The target is a DUF6894 family protein from Mesorhizobium liriopis.

Target sequence: MPRYFFSEFFNGGRVIDDVGKECASDADARREAVEALVPAALKANADLAGKGAYSIHVTDETGRVLFIATLSVFPLDQETTNA

Starting nanobody, numbered sequentially along the chain: QVQLQESGGGLVQAGGSLRLSCAASGNTIDDYAFGWYRQAPGKERELVASISPTDIARYADSVKGRFTISRDNAKNTVYLQMNSLKPEDTAVYYCAAKNFYEVSIGPNGRELYPYWGQGTQVTVSS

Backbone model:
Amino acid sequence: MPRYFFSEFFNGGRVIDDVGKECASDADARREAVEALVPAALKANADLAGKGAYSIHVTDETGRVLFIATLSVFPLDQETTNA
Amino acid sequence: QVQLQESGGGLVQAGGSLRLSCAASGNTIDDYAFGWYRQAPGKERELVASISPTDIARYADSVKGRFTISRDNAKNTVYLQMNSLKPEDTAVYYCAAKNFYEVSIGPNGRELYPYWGQGTQVTVSS
């Protein structure tokens, strides 16, 4: 089965997936990323200190980015970001 | 920066189980990814499992289905549950960590783990 890599990006930080996981197809890899997105994003924002975007980038063995799944929170009012 | 100390290694019969612990100090682990590496005599060090700050885990093919990596941020500890152990699992096991916001680029363009424990010996007898 083809191997896919699921790297994480959160508020300027990242974890590159150098191991990968075998999936039957691009569609299966996409489903894996989408299914992981919300639980992982909630853990990435556990402190809930403000705003951010959490993304999973799915790449193939050549390093080509196939798709990106993203959950974002954008404050629209400055009062919600002031300490 | 974080200091890592492994424990839980030892001698075990083939088919048995061990649980390794990696206790972190000097920082909380919430923003750290972890890897368990192993090195057998005469072989190069290899990554066997990794876990991201968001609990996304990955496994080398040689241990998939037998090993489970997990983290407990409240205890500042990462674990490797090793089941169905084989003699070829005999190695020194190392815990390694990288901060989510730090970028370290190694040879071949892969990210490196800058923080390492001292290792714990696992010996699997037949």
């Amino acid at each position: 089965m083809p191997r896919y890599f699921f790297s994480e990006f959160f508020n300027g930080g990242r974890v590159i997936d150098d191991v990968g996981k075998e999936c039957a197809s691009d569609a299966d890899a996409r489903r894996e990323a989408v299914e992981a997105l919300v639980p992982a994003a909630l853990k990435a924002n556990a402190d809930l200190a403000g705003k951010g975007a959490y993304s999973i980038h799915v790449t193939d063995e050549t390093g080509r980015v196939l798709f990106i799944a993203t959950l974002s929170v954008f404050p629209l009012d400055q009062e919600t970001t002031n300490a | 920066q974080v200091q890592l100390q492994e424990s839980g290694g030892g001698l075990v019969q083939a088919g048995g189980s061990l649980r390794l612990s990696c206790a972190a100090s000097g920082n909380t682990i919430d923003d750290y990814a972890f890897g368990w590496y192993r090195q057998a005599p005469g072989k190069e060090r290899e990554l066997v499992a990794s876990i991201s700050p968001t609990d996304i885990a990955r496994y080398a093919d040689s241990v998939k289905g037998r090993f489970t990596i997990s983290r407990d941020n409240a205890k500042n500890t990462v674990y490797l549950q090793m089941n169905s152990l084989k003699p070829e699992d005999t190695a020194v096991y190392y815990c390694a960590a990288k901060n989510f916001y730090e970028v370290s680029i190694g040879p071949n363009g892969r990210e490196l783990y800058p923080y390492w424990g001292q290792g714990t010996q696992v010996t699997v007898s037949s």

All structures and binding effects described here are computed, not measured.

The first mutant carries T54K and I56H in CDR2. T54 hydrogen-bonds to target E8 and rests against target A40, K43, A44 and Y54, while binder I56 contacts target E8 and A40. Predicted affinity is greatly diminished versus the starting sequence. No reliable pose emerges, perhaps because a long, positive lysine fits poorly beside target K43, though the histidine may contribute.

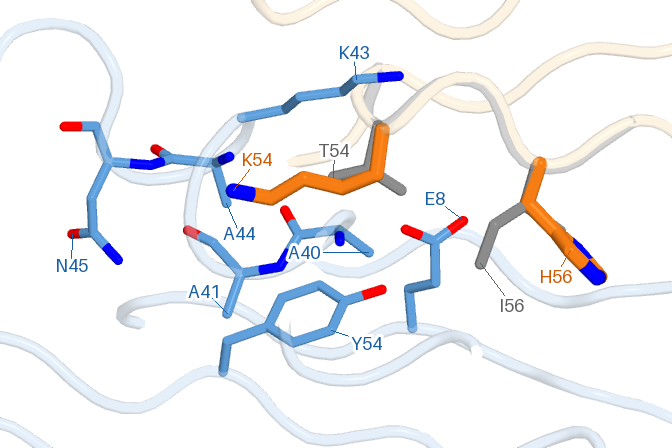
T54K and I56H laid onto the parent pose near target E8, A40 and K43, with old side chains gray, new ones orange and target residues blue. In every panel, a dashed line is a polar contact in that particular model; a bond that most other predictions lack is treated as absent in the text.

E111D and P114T alter CDR3, where E111 forms a salt bridge with target R14 and touches target I16, and P114 has no lasting contact. Scoring the pair suggests better binding. D111 keeps both contacts and adds a hydrogen bond to the target I16 backbone, so the shorter acid may suit this spot. T114 makes no steady contact. This mutant becomes the parent sequence.

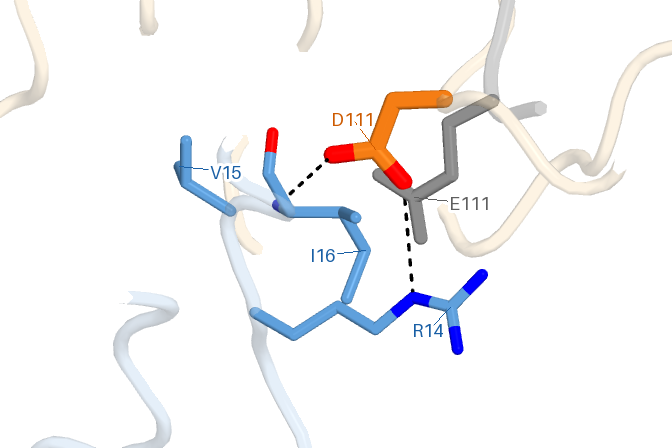
E111D beside target R14, V15 and I16.

S52I replaces a CDR2 serine that hydrogen-bonds to target E8 and touches target V15, and I105E replaces a CDR3 isoleucine lying against target R14. As a variant of the parent sequence, this mutant is predicted to be a much weaker binder. Its pose is uncertain. Isoleucine adds bulk and has no hydroxyl for E8, a plausible cause that cannot be separated from I105E.

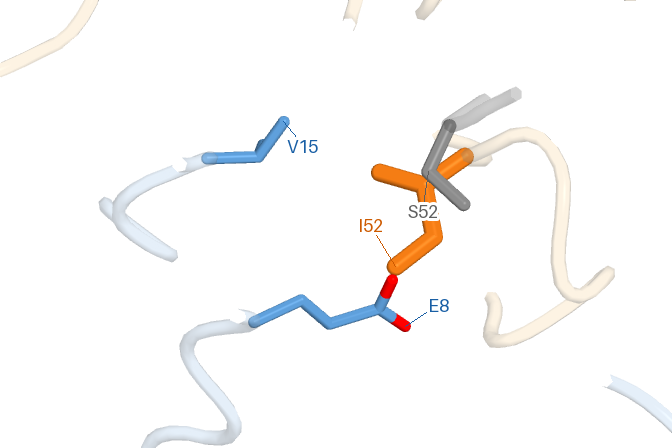
S52I near target E8 and V15.

The next mutant combines I56M, Y59R, F100Y and Y101Q. Binder I56 contacts target E8, and Y59 grazes target V19. In CDR3, F100 covers target F9, F10, G13–V15 and L48 and pairs backbones with R14, while Y101 meets target N11, G13, L48 and the A49 backbone. According to the prediction, these mutations make the binder better at holding the target. Y100 keeps the backbone pairing and hydrogen-bonds to target N11, whose backbone also bonds to Q101. M56 reaches target I56, while R59 stays peripheral. Polar partners for the N11 loop may explain the gain, though no mutation is isolated. All four enter the parent sequence.

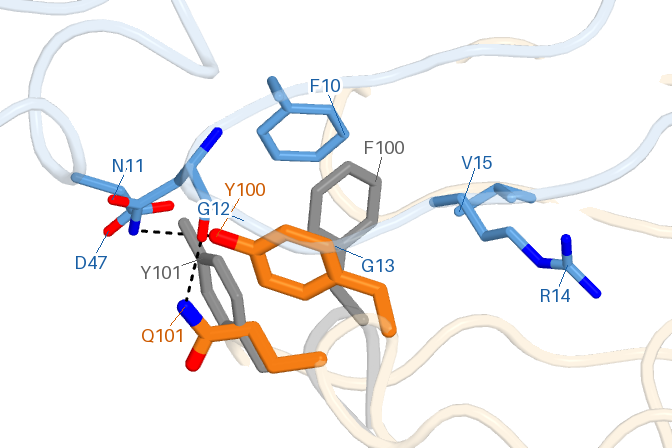
F100Y and Y101Q along target F10 to V15.

T54V removes the hydroxyl that bonds to target E8, and K98W replaces a CDR3 lysine that brushes target R14. Computed affinity is sharply diminished. V54 still lies against the target helix, but the E8 bond is gone, as is the salt bridge from D111 to target R14. Valine nearly matches threonine in shape, which suggests that the hydroxyl matters, although the bulky W98 may also disturb CDR3.

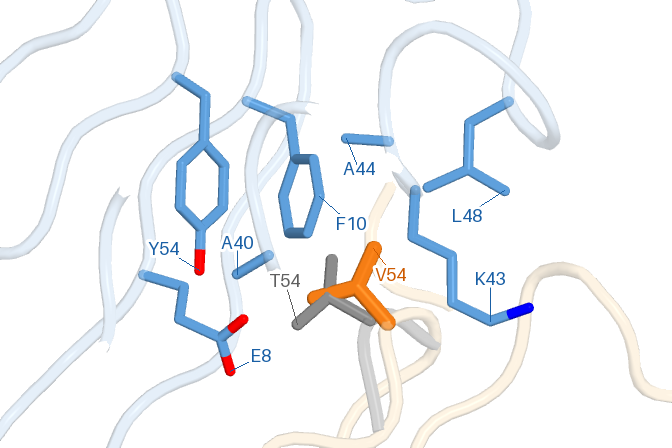
T54V among target E8, F10, A40 and K43.

Y100G removes the ring lying on target F10, N11 and G13, and G109A enlarges a CDR3 residue that skims target R14 and I16. Scoring this mutant suggests far poorer binding. G100 has no stable contact, A109 only grazes target D18, and the pose shifts, taking A33 off target V15 and L47 off target V19. The ring probably helps anchor the loop.

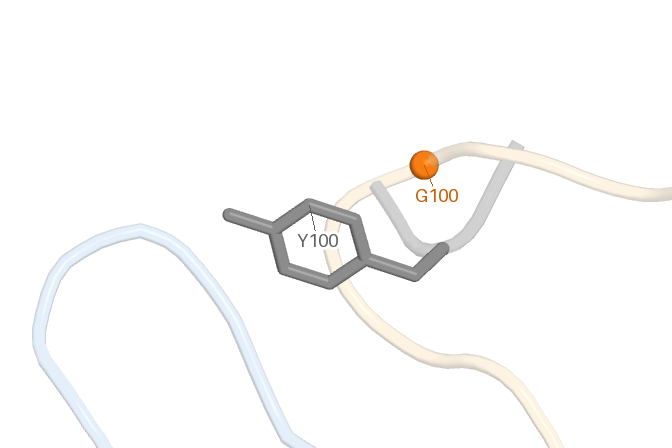
Y100G, with the parent binder laid onto the mutant pose.

D30S, R59Y, Q101Y and I105P come together. D30, in CDR1, has no steady contact, R59 and I105 lightly touch the target, and Q101 bonds to the target N11 backbone. The mutant is modelled as a weaker binder than the parent sequence. Y101 lies on target N11–G13 without that bond, and R58 loses its links to target F6 and E8. These polar losses may account for the decline.

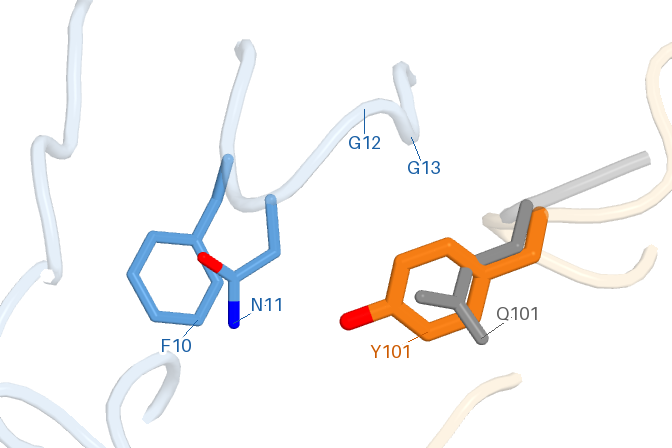
Q101Y beside target F10 to G13.

D31G changes a CDR1 residue with no lasting contact, and P53L replaces a CDR2 proline resting on target F10. According to the prediction, the binder becomes much worse at holding the target. No dependable pose is found. Both mutations loosen the backbone, and the proline may be needed to position its neighbours S52 and T54.

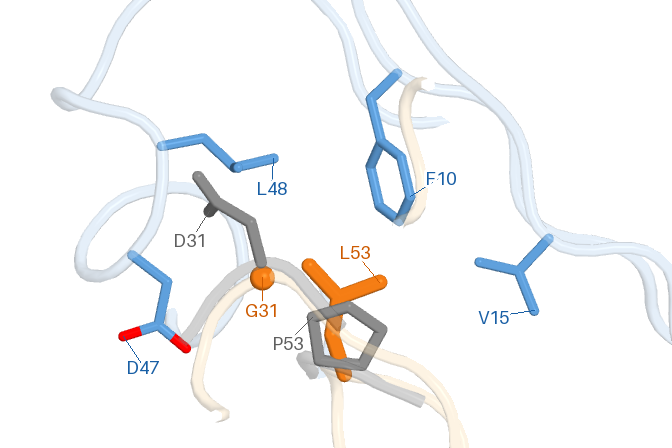
P53L and D31G, with target F10, V15 and L48.

R58K and Y100V alter well-connected residues. In CDR2, R58 forms salt bridges with target E8 and D17, bonds to the target F6 backbone and touches target V19, while Y100 bonds to target N11 and R14. Predicted affinity is diminished. K58 keeps the F6 bond but neither salt bridge, and V100 keeps the R14 pairing but leaves N11. Arginine's broad guanidinium group may span the two acids better than lysine can.

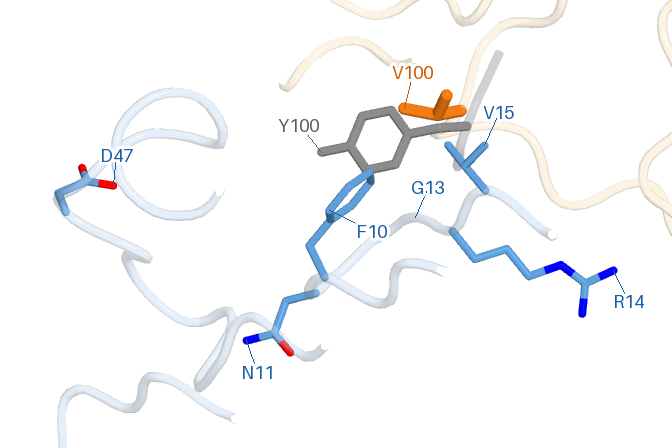
Y100V near target F10, N11, R14 and V15.

R58F, Q101N, R110P and D111E change residues that engage target E8 and D17, N11, D18, and R14, respectively. Scoring them suggests much poorer binding. The complex cannot be placed with confidence. Phenylalanine cannot pair with the acids, and proline removes the salt bridge to D18 while constraining CDR3, so several causes are plausible.

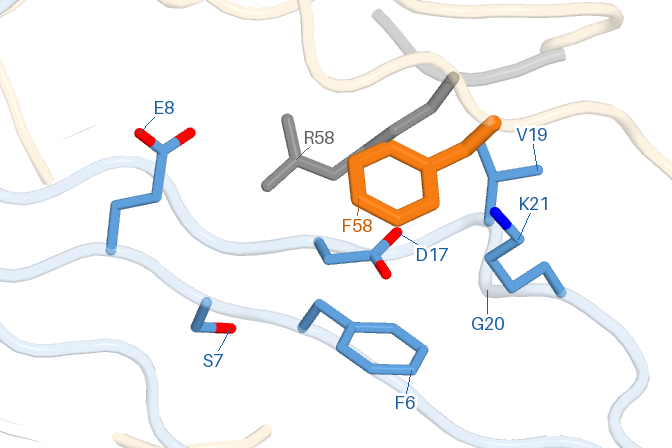
R58F near target F6, E8, D17 and V19.

D31H, D55Y, R58H and K98V replace the non-contacting D31, the CDR2 partner of target K43, the arginine bridging target E8 and D17, and a lysine at the edge of target R14. This variant is expected to be a far weaker binder. It has no trustworthy pose, perhaps because tyrosine and a short, mostly neutral histidine cannot restore the salt bridges.

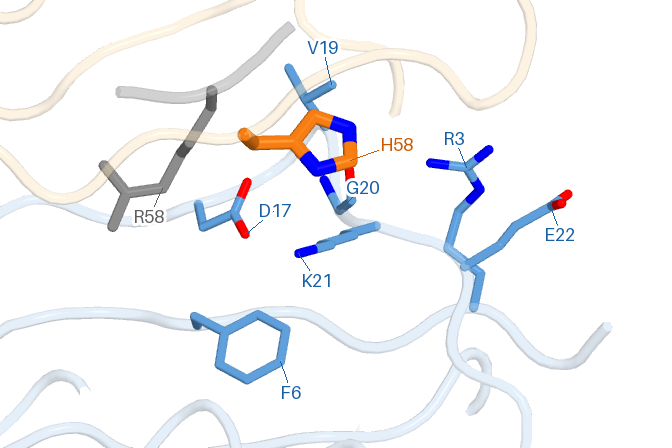
R58H near target F6, D17 and V19.

Y100W, G109E, R110Y and D111F all fall in CDR3. Y100 bonds to target N11 and R14, G109 makes glancing contact, and R110 and D111 pair with target D18 and R14. The prediction makes this binder much worse at holding the target. W100 touches target F10 and V15 without either hydrogen bond, and the other three make no steady contact. Aromatic bulk appears to be a poor substitute for matched charges here.

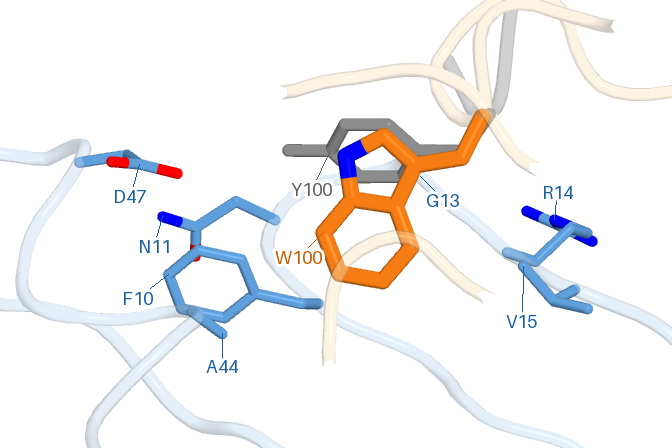
Y100W among target F10, N11, R14 and V15.

I105P, now alone, changes a residue that only brushes target R14. Predicted affinity is improved. P105 remains marginal, V103 now rests on target R14, and D111 lets go of target I16, so that contact seems dispensable. Proline may favor a useful CDR3 shape, and the earlier decline with I105P probably reflects its companion mutations. It joins the parent sequence.

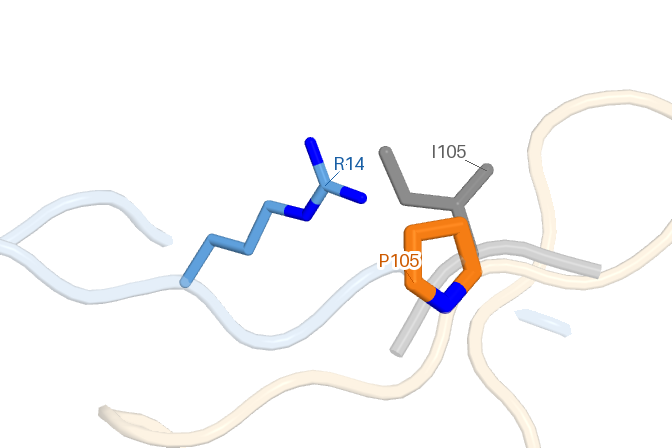
I105P beside target R14.

T54I, Y100V, R110N and D111S replace residues engaging target E8, N11, D18 and R14, respectively. Scoring the set suggests far poorer binding. I54 and V100 retain packing but no hydrogen bonds, N110 moves to target R14, and S111 touches target I16 with no salt bridge. As with T54V, packing seems unable to replace the polar contacts.

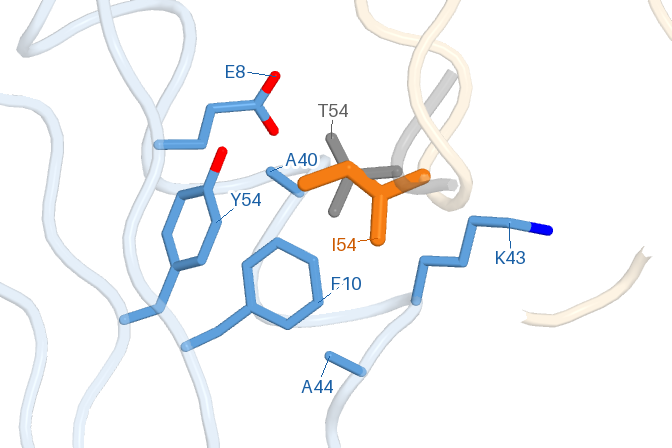
T54I among target E8, A40, K43 and Y54.

A33I enlarges a CDR1 residue on target V15, R59M and K98H change peripheral residues, and Y100W replaces a partner of target N11. Relative to the parent sequence, this mutant is predicted to be a weaker binder. I33 still touches V15, and W100 keeps the target R14 pairing and reaches target A44. However, neither W100 nor Q101 bonds to N11, which may outweigh the new packing.

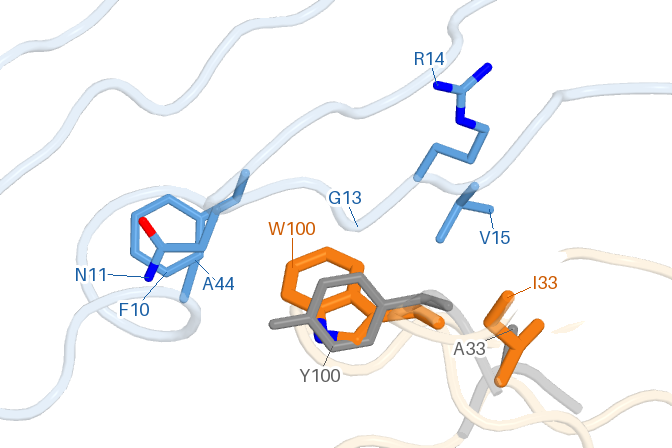
Y100W and A33I near target F10, N11, V15 and A44.

R58S alone shortens the arginine that engages target F6, E8, D17 and V19. According to the prediction, it makes the binder worse at holding the target. S58 hydrogen-bonds to D17 and touches target V19 and G20, but both salt bridges and the F6 bond disappear. This isolated change supports the value of a long, positive side chain here.

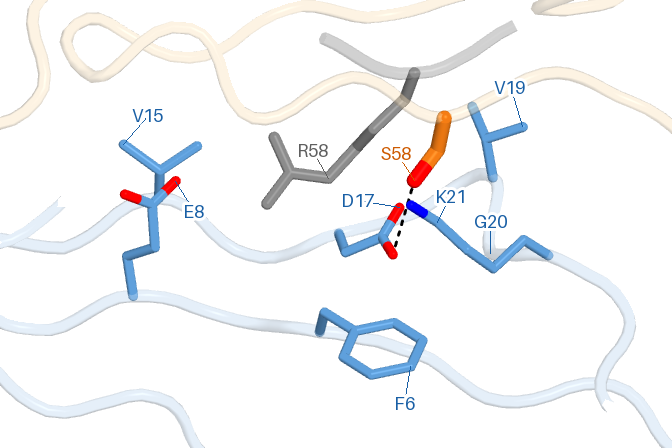
R58S near target F6, E8, D17 and V19.

Y100F and D111E restore the starting residues at positions that bond to target N11 and R14. Computed affinity is diminished. F100 keeps the packing and backbone pairing but loses the N11 bond, while E111 retains its salt bridge. The missing hydroxyl is a likely cause, though the longer acid may contribute.

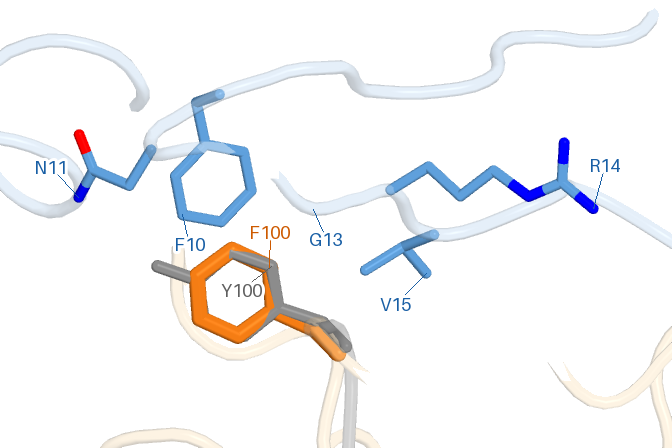
Y100F along target F10, N11, G13 and R14.

M56I, R59Y, Y100R and Q101Y replace a methionine on target E8 and I56, a peripheral arginine, and both partners of target N11. Scoring them suggests essentially unchanged binding. R100 keeps the target R14 pairing and bonds to the target A44 backbone, Y101 lies on target F10, G12 and G13, and binder I56 touches only target E8. The new contacts may offset the lost N11 bonds. The parent sequence is kept.

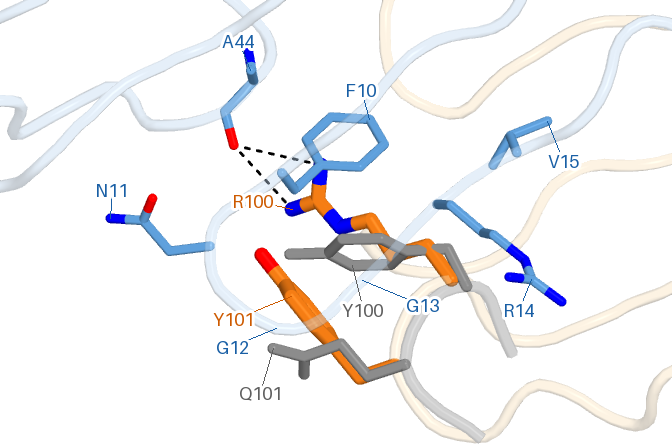
Y100R and Q101Y near target F10, G13, R14 and A44.

The best design carries I56M, Y59R, F100Y, Y101Q, I105P, E111D and P114T. It has a confidently modelled interface and is predicted to bind far better than the start.

Final sequence: QVQLQESGGGLVQAGGSLRLSCAASGNTIDDYAFGWYRQAPGKERELVASISPTDMARRADSVKGRFTISRDNAKNTVYLQMNSLKPEDTAVYYCAAKNYQEVSPGPNGRDLYTYWGQGTQVTVSS

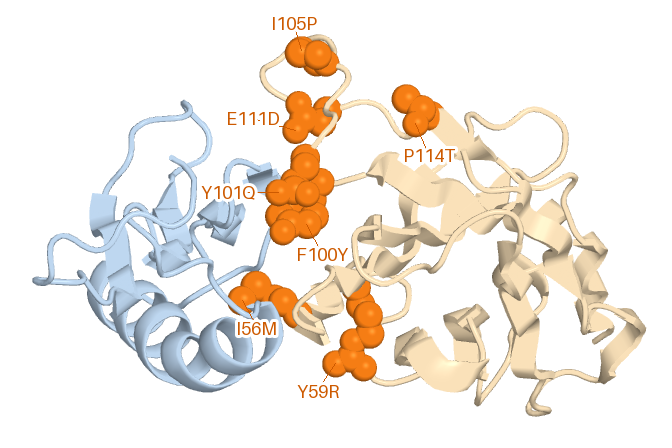
The final complex, with the target pale blue, the binder pale orange and side chains that differ from the start as orange spheres.

The predictions favor a binder that meets target E8 and D17 with polar CDR2 residues: small hydroxyl side chains at 52 and 54, and arginine at 58. P53 and M56 supply packing around them. In CDR3, position 100 needs a side chain that rests on target F10 while its backbone pairs with target R14. Tyrosine, alongside Q101, also bonds to target N11, although arginine with Y101 fares comparably in one combination. The predictions further favor proline at 105, an acid at 111 facing target R14, and keeping R110 beside target D18. They disfavor bulkier or purely hydrophobic residues at 52–54, glycine at 100, and trading salt bridges for aromatic bulk, though most of this evidence comes from combined mutations.